The target is a DUF3127 domain-containing protein from Bacteroidota.

Target sequence: MSFEVKGKLIFIGEVQTGQGRNGEWRKREFVIETQDTYPKQICFLLWNDKVELLDSCELNDIVQVRFQLASREYNGRWYTDATAYALQRRSMQEQDYVPATEQDDFPAGAAFTDDSEEELPF

Starting binder sequence: SNFRDSFIGQLYAMEDELGITDPKTVAQFDRMMDRLKAAAKTSQDTEEDEARFLAMYQKIANFLHAKAAQ

This is the structural model for those sequences.
């Protein structure tokens, strides 16, 4: 099962590279912010030729991200990777999406009433 | 499949970043990667095939981390 989510690009990372036995590898991070009542920030990884998917994107673009989730265990801790493999630029009008597994009971205006003019991180 | 290539690439990067160089470990990893790639080549877009691929990925990732901890 593939996953999809739509949001605004708020961070586009630099391409990181390394040299493995099977040749050079590349990775690139990006972050989207969902466009619902309580926005969520989600960081994704792109690998190898997929790092180029961001070449046609700019900050503040609305994108639909296709990704998979997988977790791995290391030293008794679990780490989850959200690996993107497709990006498509979208308009705000094509689909607004609330993630099915998370709906907050807060009033719709609560995120709007969070005063961003205060210099606090939350 | 599109997502499968990304996970295959991630495993090779993981081997590199963990510094895995022991010849026996490398040979075991290569055999598992060959099986993962073969599964990716024959996969359909079914939930069963996706789950099988991701389960193989998780086993290989856990194998690499276990070897790196030795």

All structures and binding outcomes described here come from computation, and none has been measured.

Step 1 is Y12F. Carrying it, the binder is predicted to bind no differently from the incumbent, which is the starting design. The mutation removes the hydroxyl from Tyr12 in the binder's first helix and keeps the ring. Neither version settles into a reliable position on the target, so there are no contacts to compare. The starting design stays.

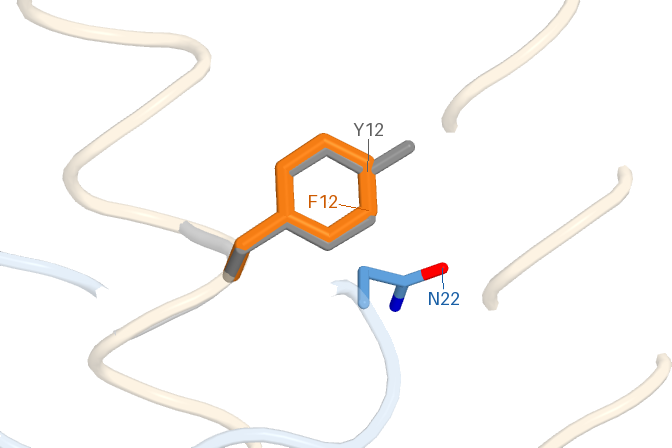
Y12F near target Asn22, with the old binder laid onto the new pose; in the close-ups the old side chain is gray, the new one orange and the target's residues blue. These views use one predicted model apiece and draw its polar contacts as dashes; some don't hold up in repeat predictions, and the text doesn't count them.

Step 2 is V26Q, which is predicted to improve binding. With Val26 in its second helix, the binder has no dependable placement. With Gln26 it has one, and the new side chain lies against Arg21 in a loop of the target. Glutamine is longer and more polar than valine, so it may be a better neighbor for an arginine, and it is also more at home in a helix. V26Q is carried forward.

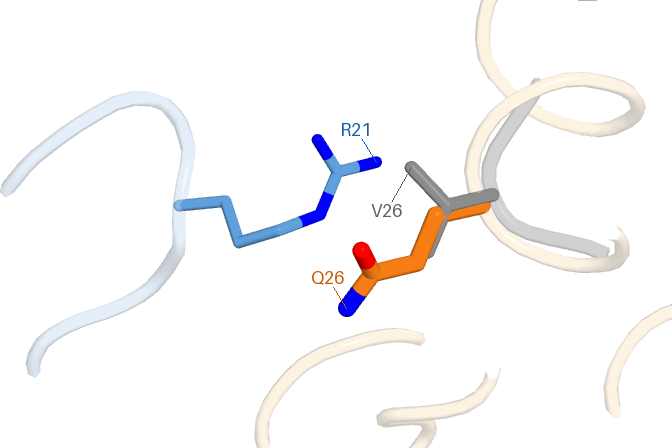
V26Q, shown with target Arg21.

Step 3 assesses G9Y; the binder is predicted to perform like the incumbent. Gly9, in the first helix, only grazes the target's loop residue Asn48, whereas Tyr9 rests against it. Binder Ser6 also picks up a contact with target Trp47, and binder Ala61 one with target Arg72. The added contact brings no evident benefit, perhaps because accommodating so large a ring costs as much as it returns. Gly9 stays.

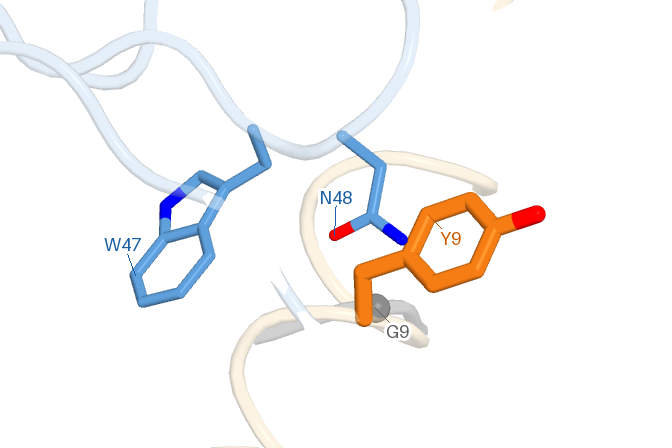
G9Y, shown with target Trp47 and Asn48.

Step 4 is E15S. With it, the design is expected to be a far weaker binder than the incumbent. Glu15, in the first helix, forms a salt bridge with target Arg21. Serine is short and uncharged, and the variant can no longer be placed on the target with any confidence. This suggests that the charge pair helps fix the whole binder in position. The mutation is dropped.

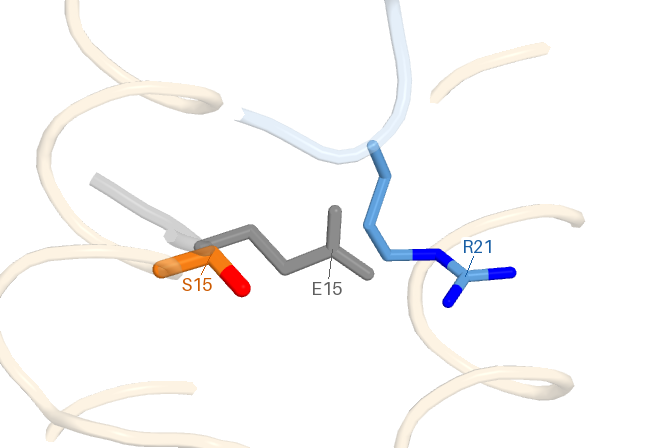
E15S, shown with target Arg21.

Step 5 is E15R, which severely impairs predicted binding. Arginine has the length that serine lacks, but it puts a positive charge where Glu15 paired with the positive Arg21 of the target. Again no reliable complex emerges. A long polar side chain is apparently not enough here, and the likely requirement is the negative charge. Glu15 stays.

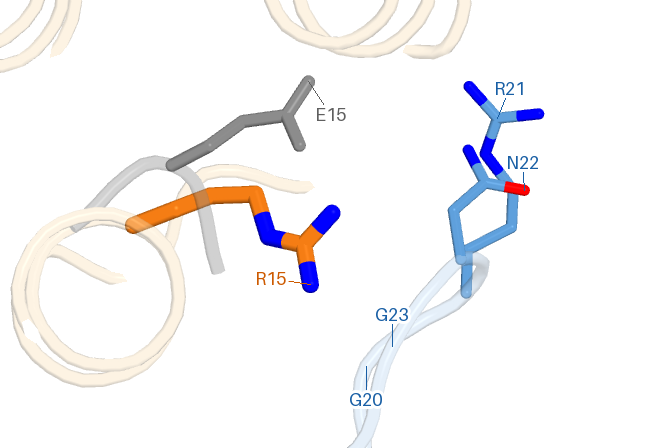
E15R, shown with target Gly20, Arg21, Asn22 and Gly23.

Step 6 assesses L54V; in the prediction, the binder performs like the incumbent. Leu54, in the third helix, only brushes target Gln68, Leu69 and Ala70, and the smaller Val54 does the same. The position seems too marginal to the interface for this modest trimming to matter. Leu54 stays.

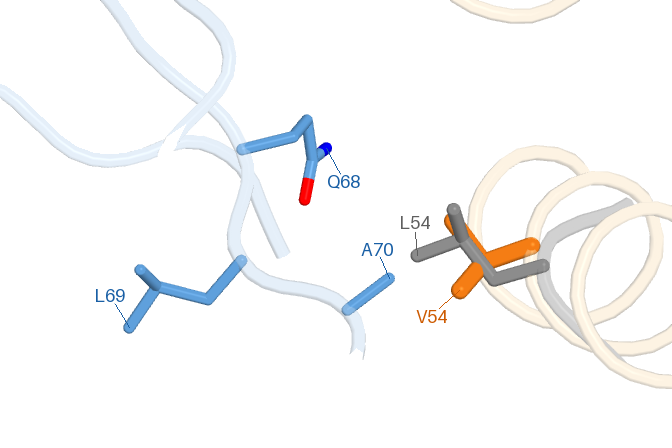
L54V, shown with target Gln68, Leu69 and Ala70.

Step 7 combines R4M and Q10M. Carrying both, the binder is predicted to bind more strongly than the incumbent. Both sit in the first helix. Position 4 makes no lasting contact with the target as either arginine or methionine. Gln10 lies against target Trp47 and hydrogen bonds to target Asp81, while Met10 gives up that bond, keeps Trp47 and adds target Thr83.

A flexible, nonpolar side chain plausibly suits the tryptophan ring and the threonine methyl on these strands. The contacts point toward position 10, but the mutations arrive together and neither can be given the credit. Both are carried forward.

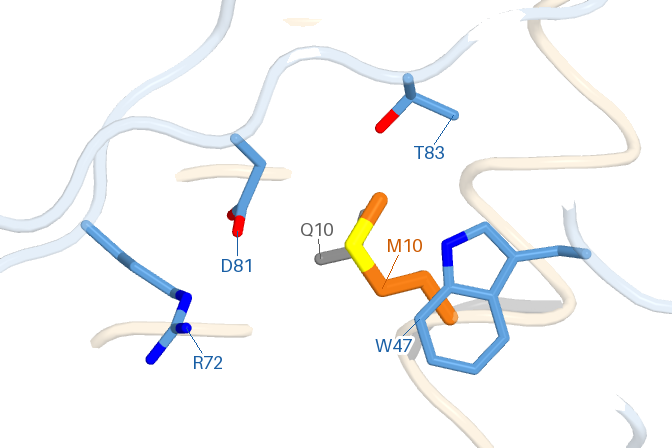
Q10M, shown with target Trp47, Arg72, Asp81 and Thr83.

Step 8 combines F7V and Q26P, which together are expected to impair binding severely. In the incumbent, Phe7 of the first helix spreads over target Gln68, Ala70 and Thr83, and Gln26 touches target Arg21 and shares a backbone hydrogen bond with it. The variant has no trustworthy placement at all. Valine is probably too small to cover the strand surface under the phenyl ring, and proline constrains the backbone and can distort a helix. Either change could be responsible, and both are dropped.

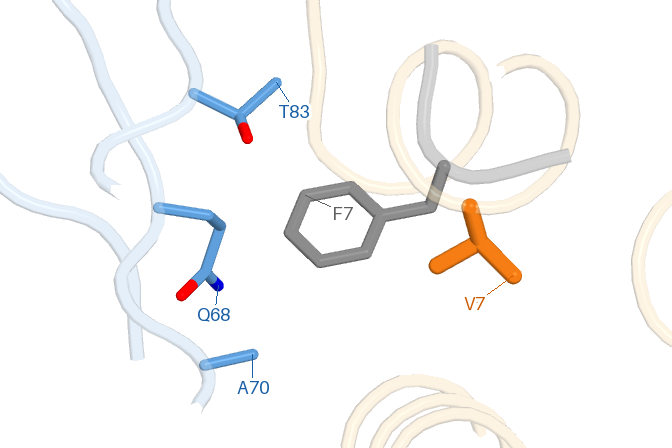
F7V, with the variant laid onto the earlier design's pose, shown with target Gln68, Ala70 and Thr83.

Step 9 assesses H65K; the binder is predicted to underperform the incumbent. His65, in the third helix, hydrogen bonds to target Arg72 and leans on target Tyr74. Lys65 keeps the tyrosine contact but replaces the hydrogen bond with a positive charge close to the arginine. The lost bond and the repulsion are likely costs. New contacts from binder Ser6, Leu54 and Tyr57 to target Trp47, Gln68 and Asp81, respectively, do not make up the difference. His65 stays.

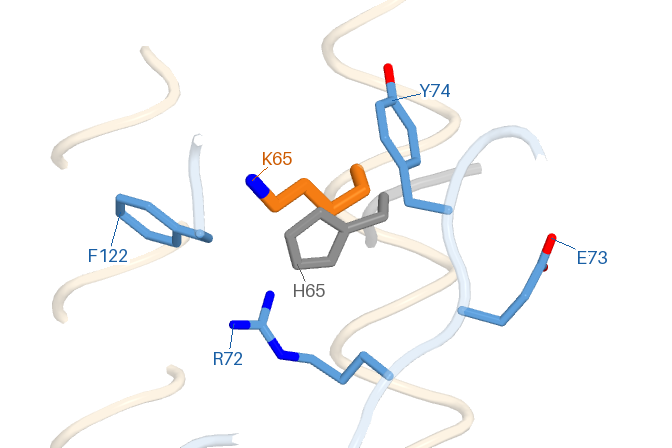
H65K, shown with target Arg72, Glu73, Tyr74 and Phe122.

Step 10 is Y12Q. Carrying it, the binder is expected to bind about as well as the incumbent. Tyr12 rests on Asn22 in the target's loop, and Gln12 only skims that residue. Loosening the contact has no apparent cost, so the aromatic ring seems to contribute little at this position. Tyr12 stays.

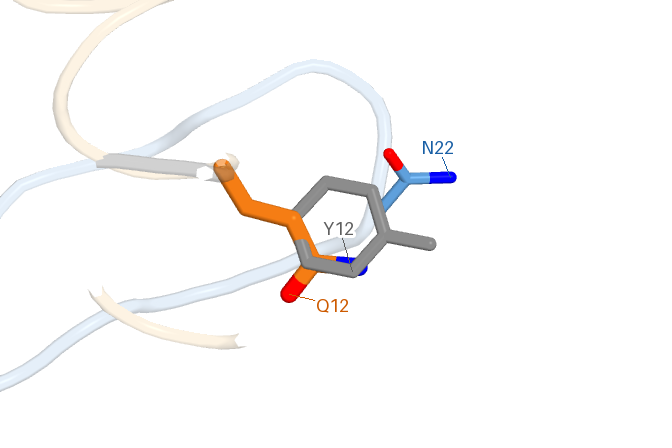
Y12Q, shown with target Asn22.

Step 11 combines M10Q and H65F, a pair predicted to impair binding. Met10 touches target Trp47 and Thr83; the restored Gln10 keeps Trp47 and hydrogen bonds to Asp81 and Thr83. Phe65 lies against target Arg72 and Tyr74 but cannot make the hydrogen bond that His65 forms with Arg72. Elsewhere, binder Asn2 gains a contact with target Tyr85, and binder Gln58 loses its hydrogen bond to the backbone of target Ser71.

The result fits a preference for methionine at 10, as in step 7, and also a need for the histidine's hydrogen bond at 65, as in step 9. It cannot separate the two explanations. Both mutations are dropped.

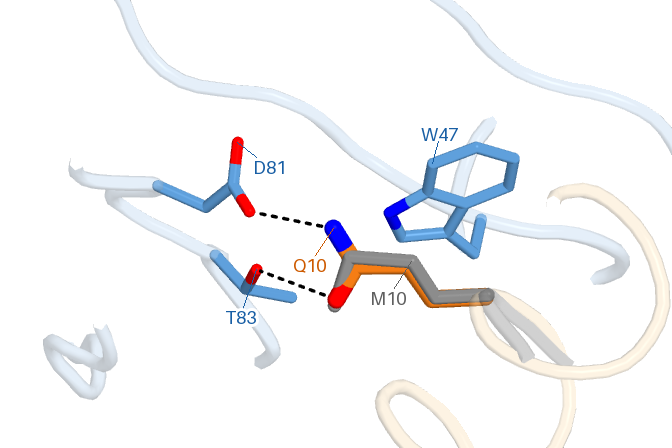
M10Q, shown with target Trp47, Asp81 and Thr83.

Step 12 assesses M14F; the binder is predicted to outperform the incumbent. Met14, in the first helix, lies against target Arg72, and Phe14 has the same partner. A flat, rigid ring may suit an arginine better than a flexible chain does, through stacking or a cation–π interaction, though the contacts alone do not establish this. The gain comes even though binder Glu50 loses a hydrogen bond to the backbone of target Met1. M14F is carried forward.

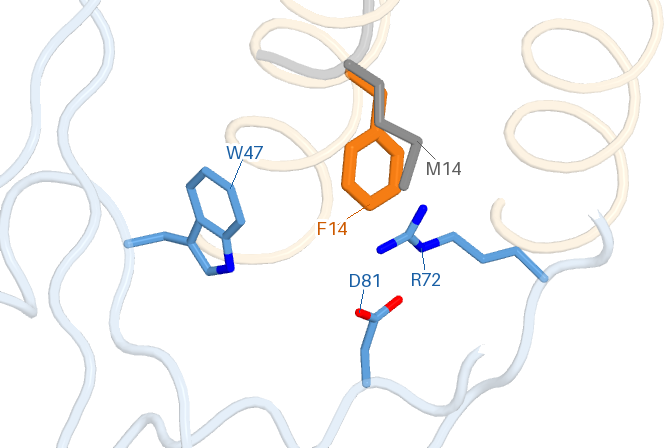
M14F, shown with target Trp47, Arg72 and Asp81.

Step 13 is F3S. With this mutation, the binder is predicted to bind more weakly than the incumbent. Phe3, near the start of the first helix, spans target Gln68 and Tyr85. Ser3 still reaches Tyr85 but no longer meets Gln68. A small polar side chain presumably leaves exposed much of the strand surface that the ring covers. Phe3 stays.

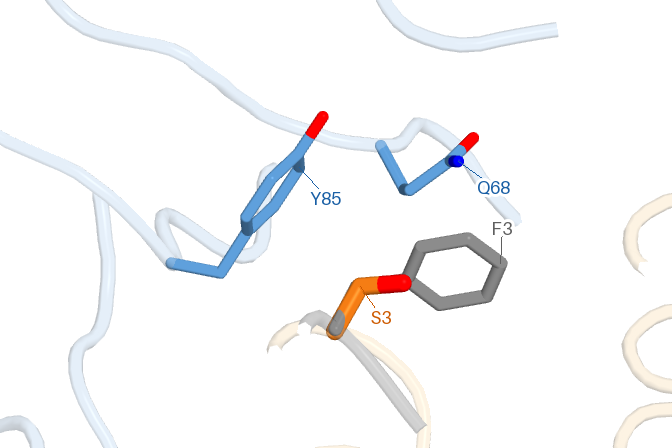
F3S, shown with target Gln68 and Tyr85.

Step 14 is E15H, which impairs computed binding by a wide margin. His15 remains in contact with target Arg21, but the salt bridge made by Glu15 is gone, and a new contact between binder Ala61 and target Arg72 does not compensate. Touching the arginine is evidently no substitute for pairing with its charge. Serine, arginine and histidine all lack the carboxylate, which is the simplest explanation for their shared outcome. Glu15 stays.

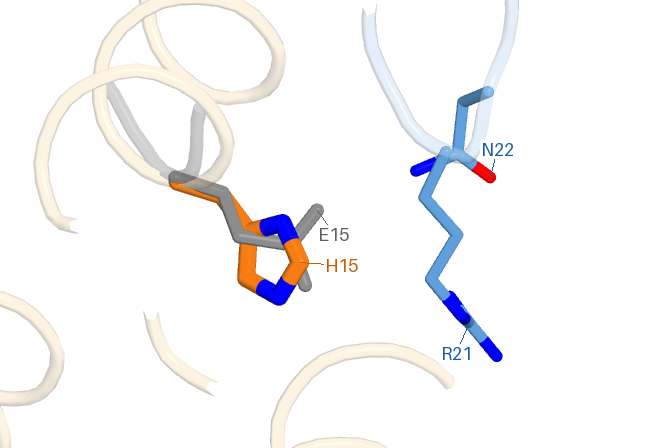
E15H, shown with target Arg21 and Asn22.

Step 15 assesses D16W; the modelled binder underperforms the incumbent. Asp16, in the first helix, sits against target Gly20 and Trp25 and hydrogen bonds to Trp25. Trp16 keeps both neighbors and extends to target Gln19, but the hydrogen bond disappears. A small acceptor for the target's indole NH seems to be worth more here than a broader nonpolar surface. Asp16 stays.

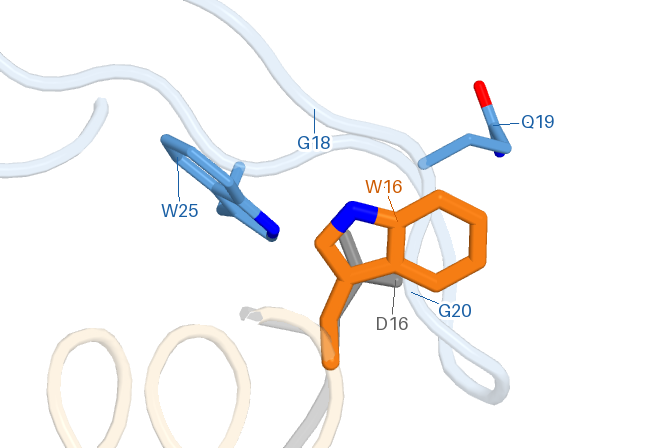
D16W, shown with target Gly18, Gln19, Gly20 and Trp25.

Step 16 is G9A. Carrying it, the design is predicted to be a stronger binder than the incumbent. The added methyl turns the glancing approach of Gly9 to target Asn48 into a real contact. Tyrosine also made that contact in step 3, on an earlier incumbent and without benefit, so reaching Asn48 is unlikely to be the whole explanation. Alanine may fill the gap without crowding it, and it stabilizes a helix better than either glycine or tyrosine. G9A is carried forward.

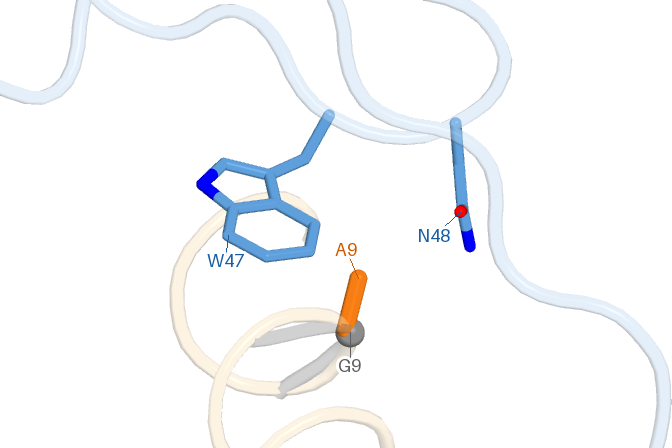
G9A, shown with target Trp47 and Asn48.

Step 17 is Q44E, which is expected to make no difference to binding. Position 44 lies in a binder loop, and neither glutamine nor glutamate holds any steady contact with the target. The new negative charge has no evident partner, in contrast to that of Glu15. Gln44 stays.

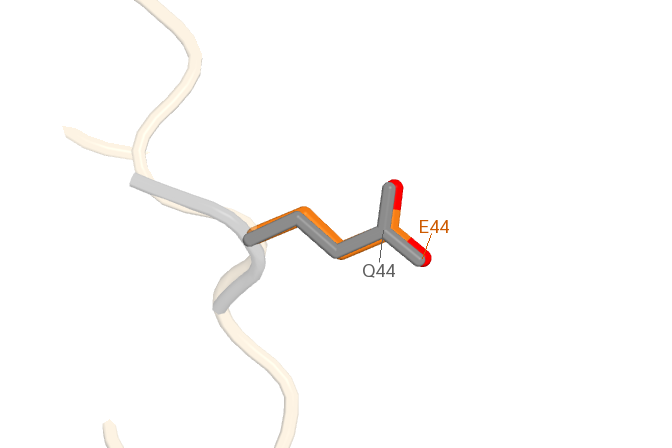
Q44E, with no target residue close enough to be drawn.

Step 18 assesses F3H with A68S; the binder is predicted to fall far short of the incumbent. His3 keeps the contacts of Phe3 with target Gln68 and Tyr85 and adds a hydrogen bond to Gln68. In the third helix, Ala68 rests on target Tyr74, whereas Ser68 hardly reaches it. Elsewhere, binder Phe7 shifts from target Thr83 to Ala70 and binder Ala9 loses target Asn48, while binder Ser6 gains Trp47 and binder Gln26 gains a backbone hydrogen bond with Arg21.

Both mutations put a more polar side chain against a target tyrosine, which may be unfavorable. Their effects cannot be separated, and the contacts do not fully explain the size of the loss. Both are dropped.

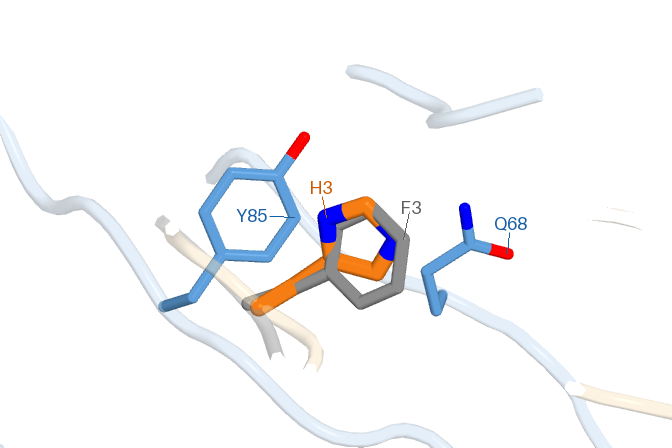
F3H, shown with target Gln68 and Tyr85.

The best design overall is the incumbent from step 16, carrying R4M, G9A, Q10M, M14F and V26Q. It is predicted to bind far better than the starting design, and its modelled interface is well defined.

Final binder sequence: SNFMDSFIAMLYAFEDELGITDPKTQAQFDRMMDRLKAAAKTSQDTEEDEARFLAMYQKIANFLHAKAAQ

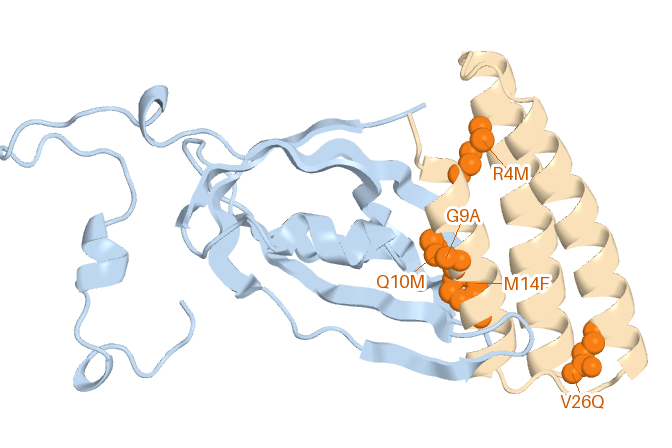
The whole final complex, with the target pale blue, the binder pale orange and the side chains that differ from the start as orange spheres.

For this target, the predictions favor a binder that lays a largely nonpolar helix face across the strands and meets the loop at Arg21 with a negative charge. The clearest requirement is binder Glu15, paired with that arginine. Binder Gln26 supports the same site, and binder Asp30 also forms a salt bridge there, though it is never varied. Nearby, the predictions favor a small hydrogen bond acceptor, binder Asp16, at target Trp25.

Across the strands, they favor phenylalanine at binder position 3, over target Gln68 and Tyr85, and at position 14, against target Arg72. Binder Phe7, on target Gln68 and Thr83, and binder Met10, on target Trp47, Asp81 and Thr83, fit this pattern but are tested only in pairs of mutations. Alanine is preferred at position 9, beside target Asn48. From the third helix, His65 offers a hydrogen bond to target Arg72 and joins binder Leu18, Ala68 and Ala69 around target Tyr74. The untested binder residues Ala13, on target Trp25 and Trp47, Glu17, paired with target Lys27, and Gln58, bonded to the backbone of target Ser71, complete the main contacts. Binder positions 12, 44 and 54 tolerate the changes tried.

The predictions weigh against removing the acid at 15, placing a positive charge beside target Arg21 or Arg72, replacing the ring at 3 with a small polar group, and trading the hydrogen bond at 16 for bulk. They also disfavor the pairs F7V with Q26P, M10Q with H65F, and F3H with A68S. Extra contact alone does not earn a better prediction here, and the favored side chains are those that match their partners in charge, size and polarity.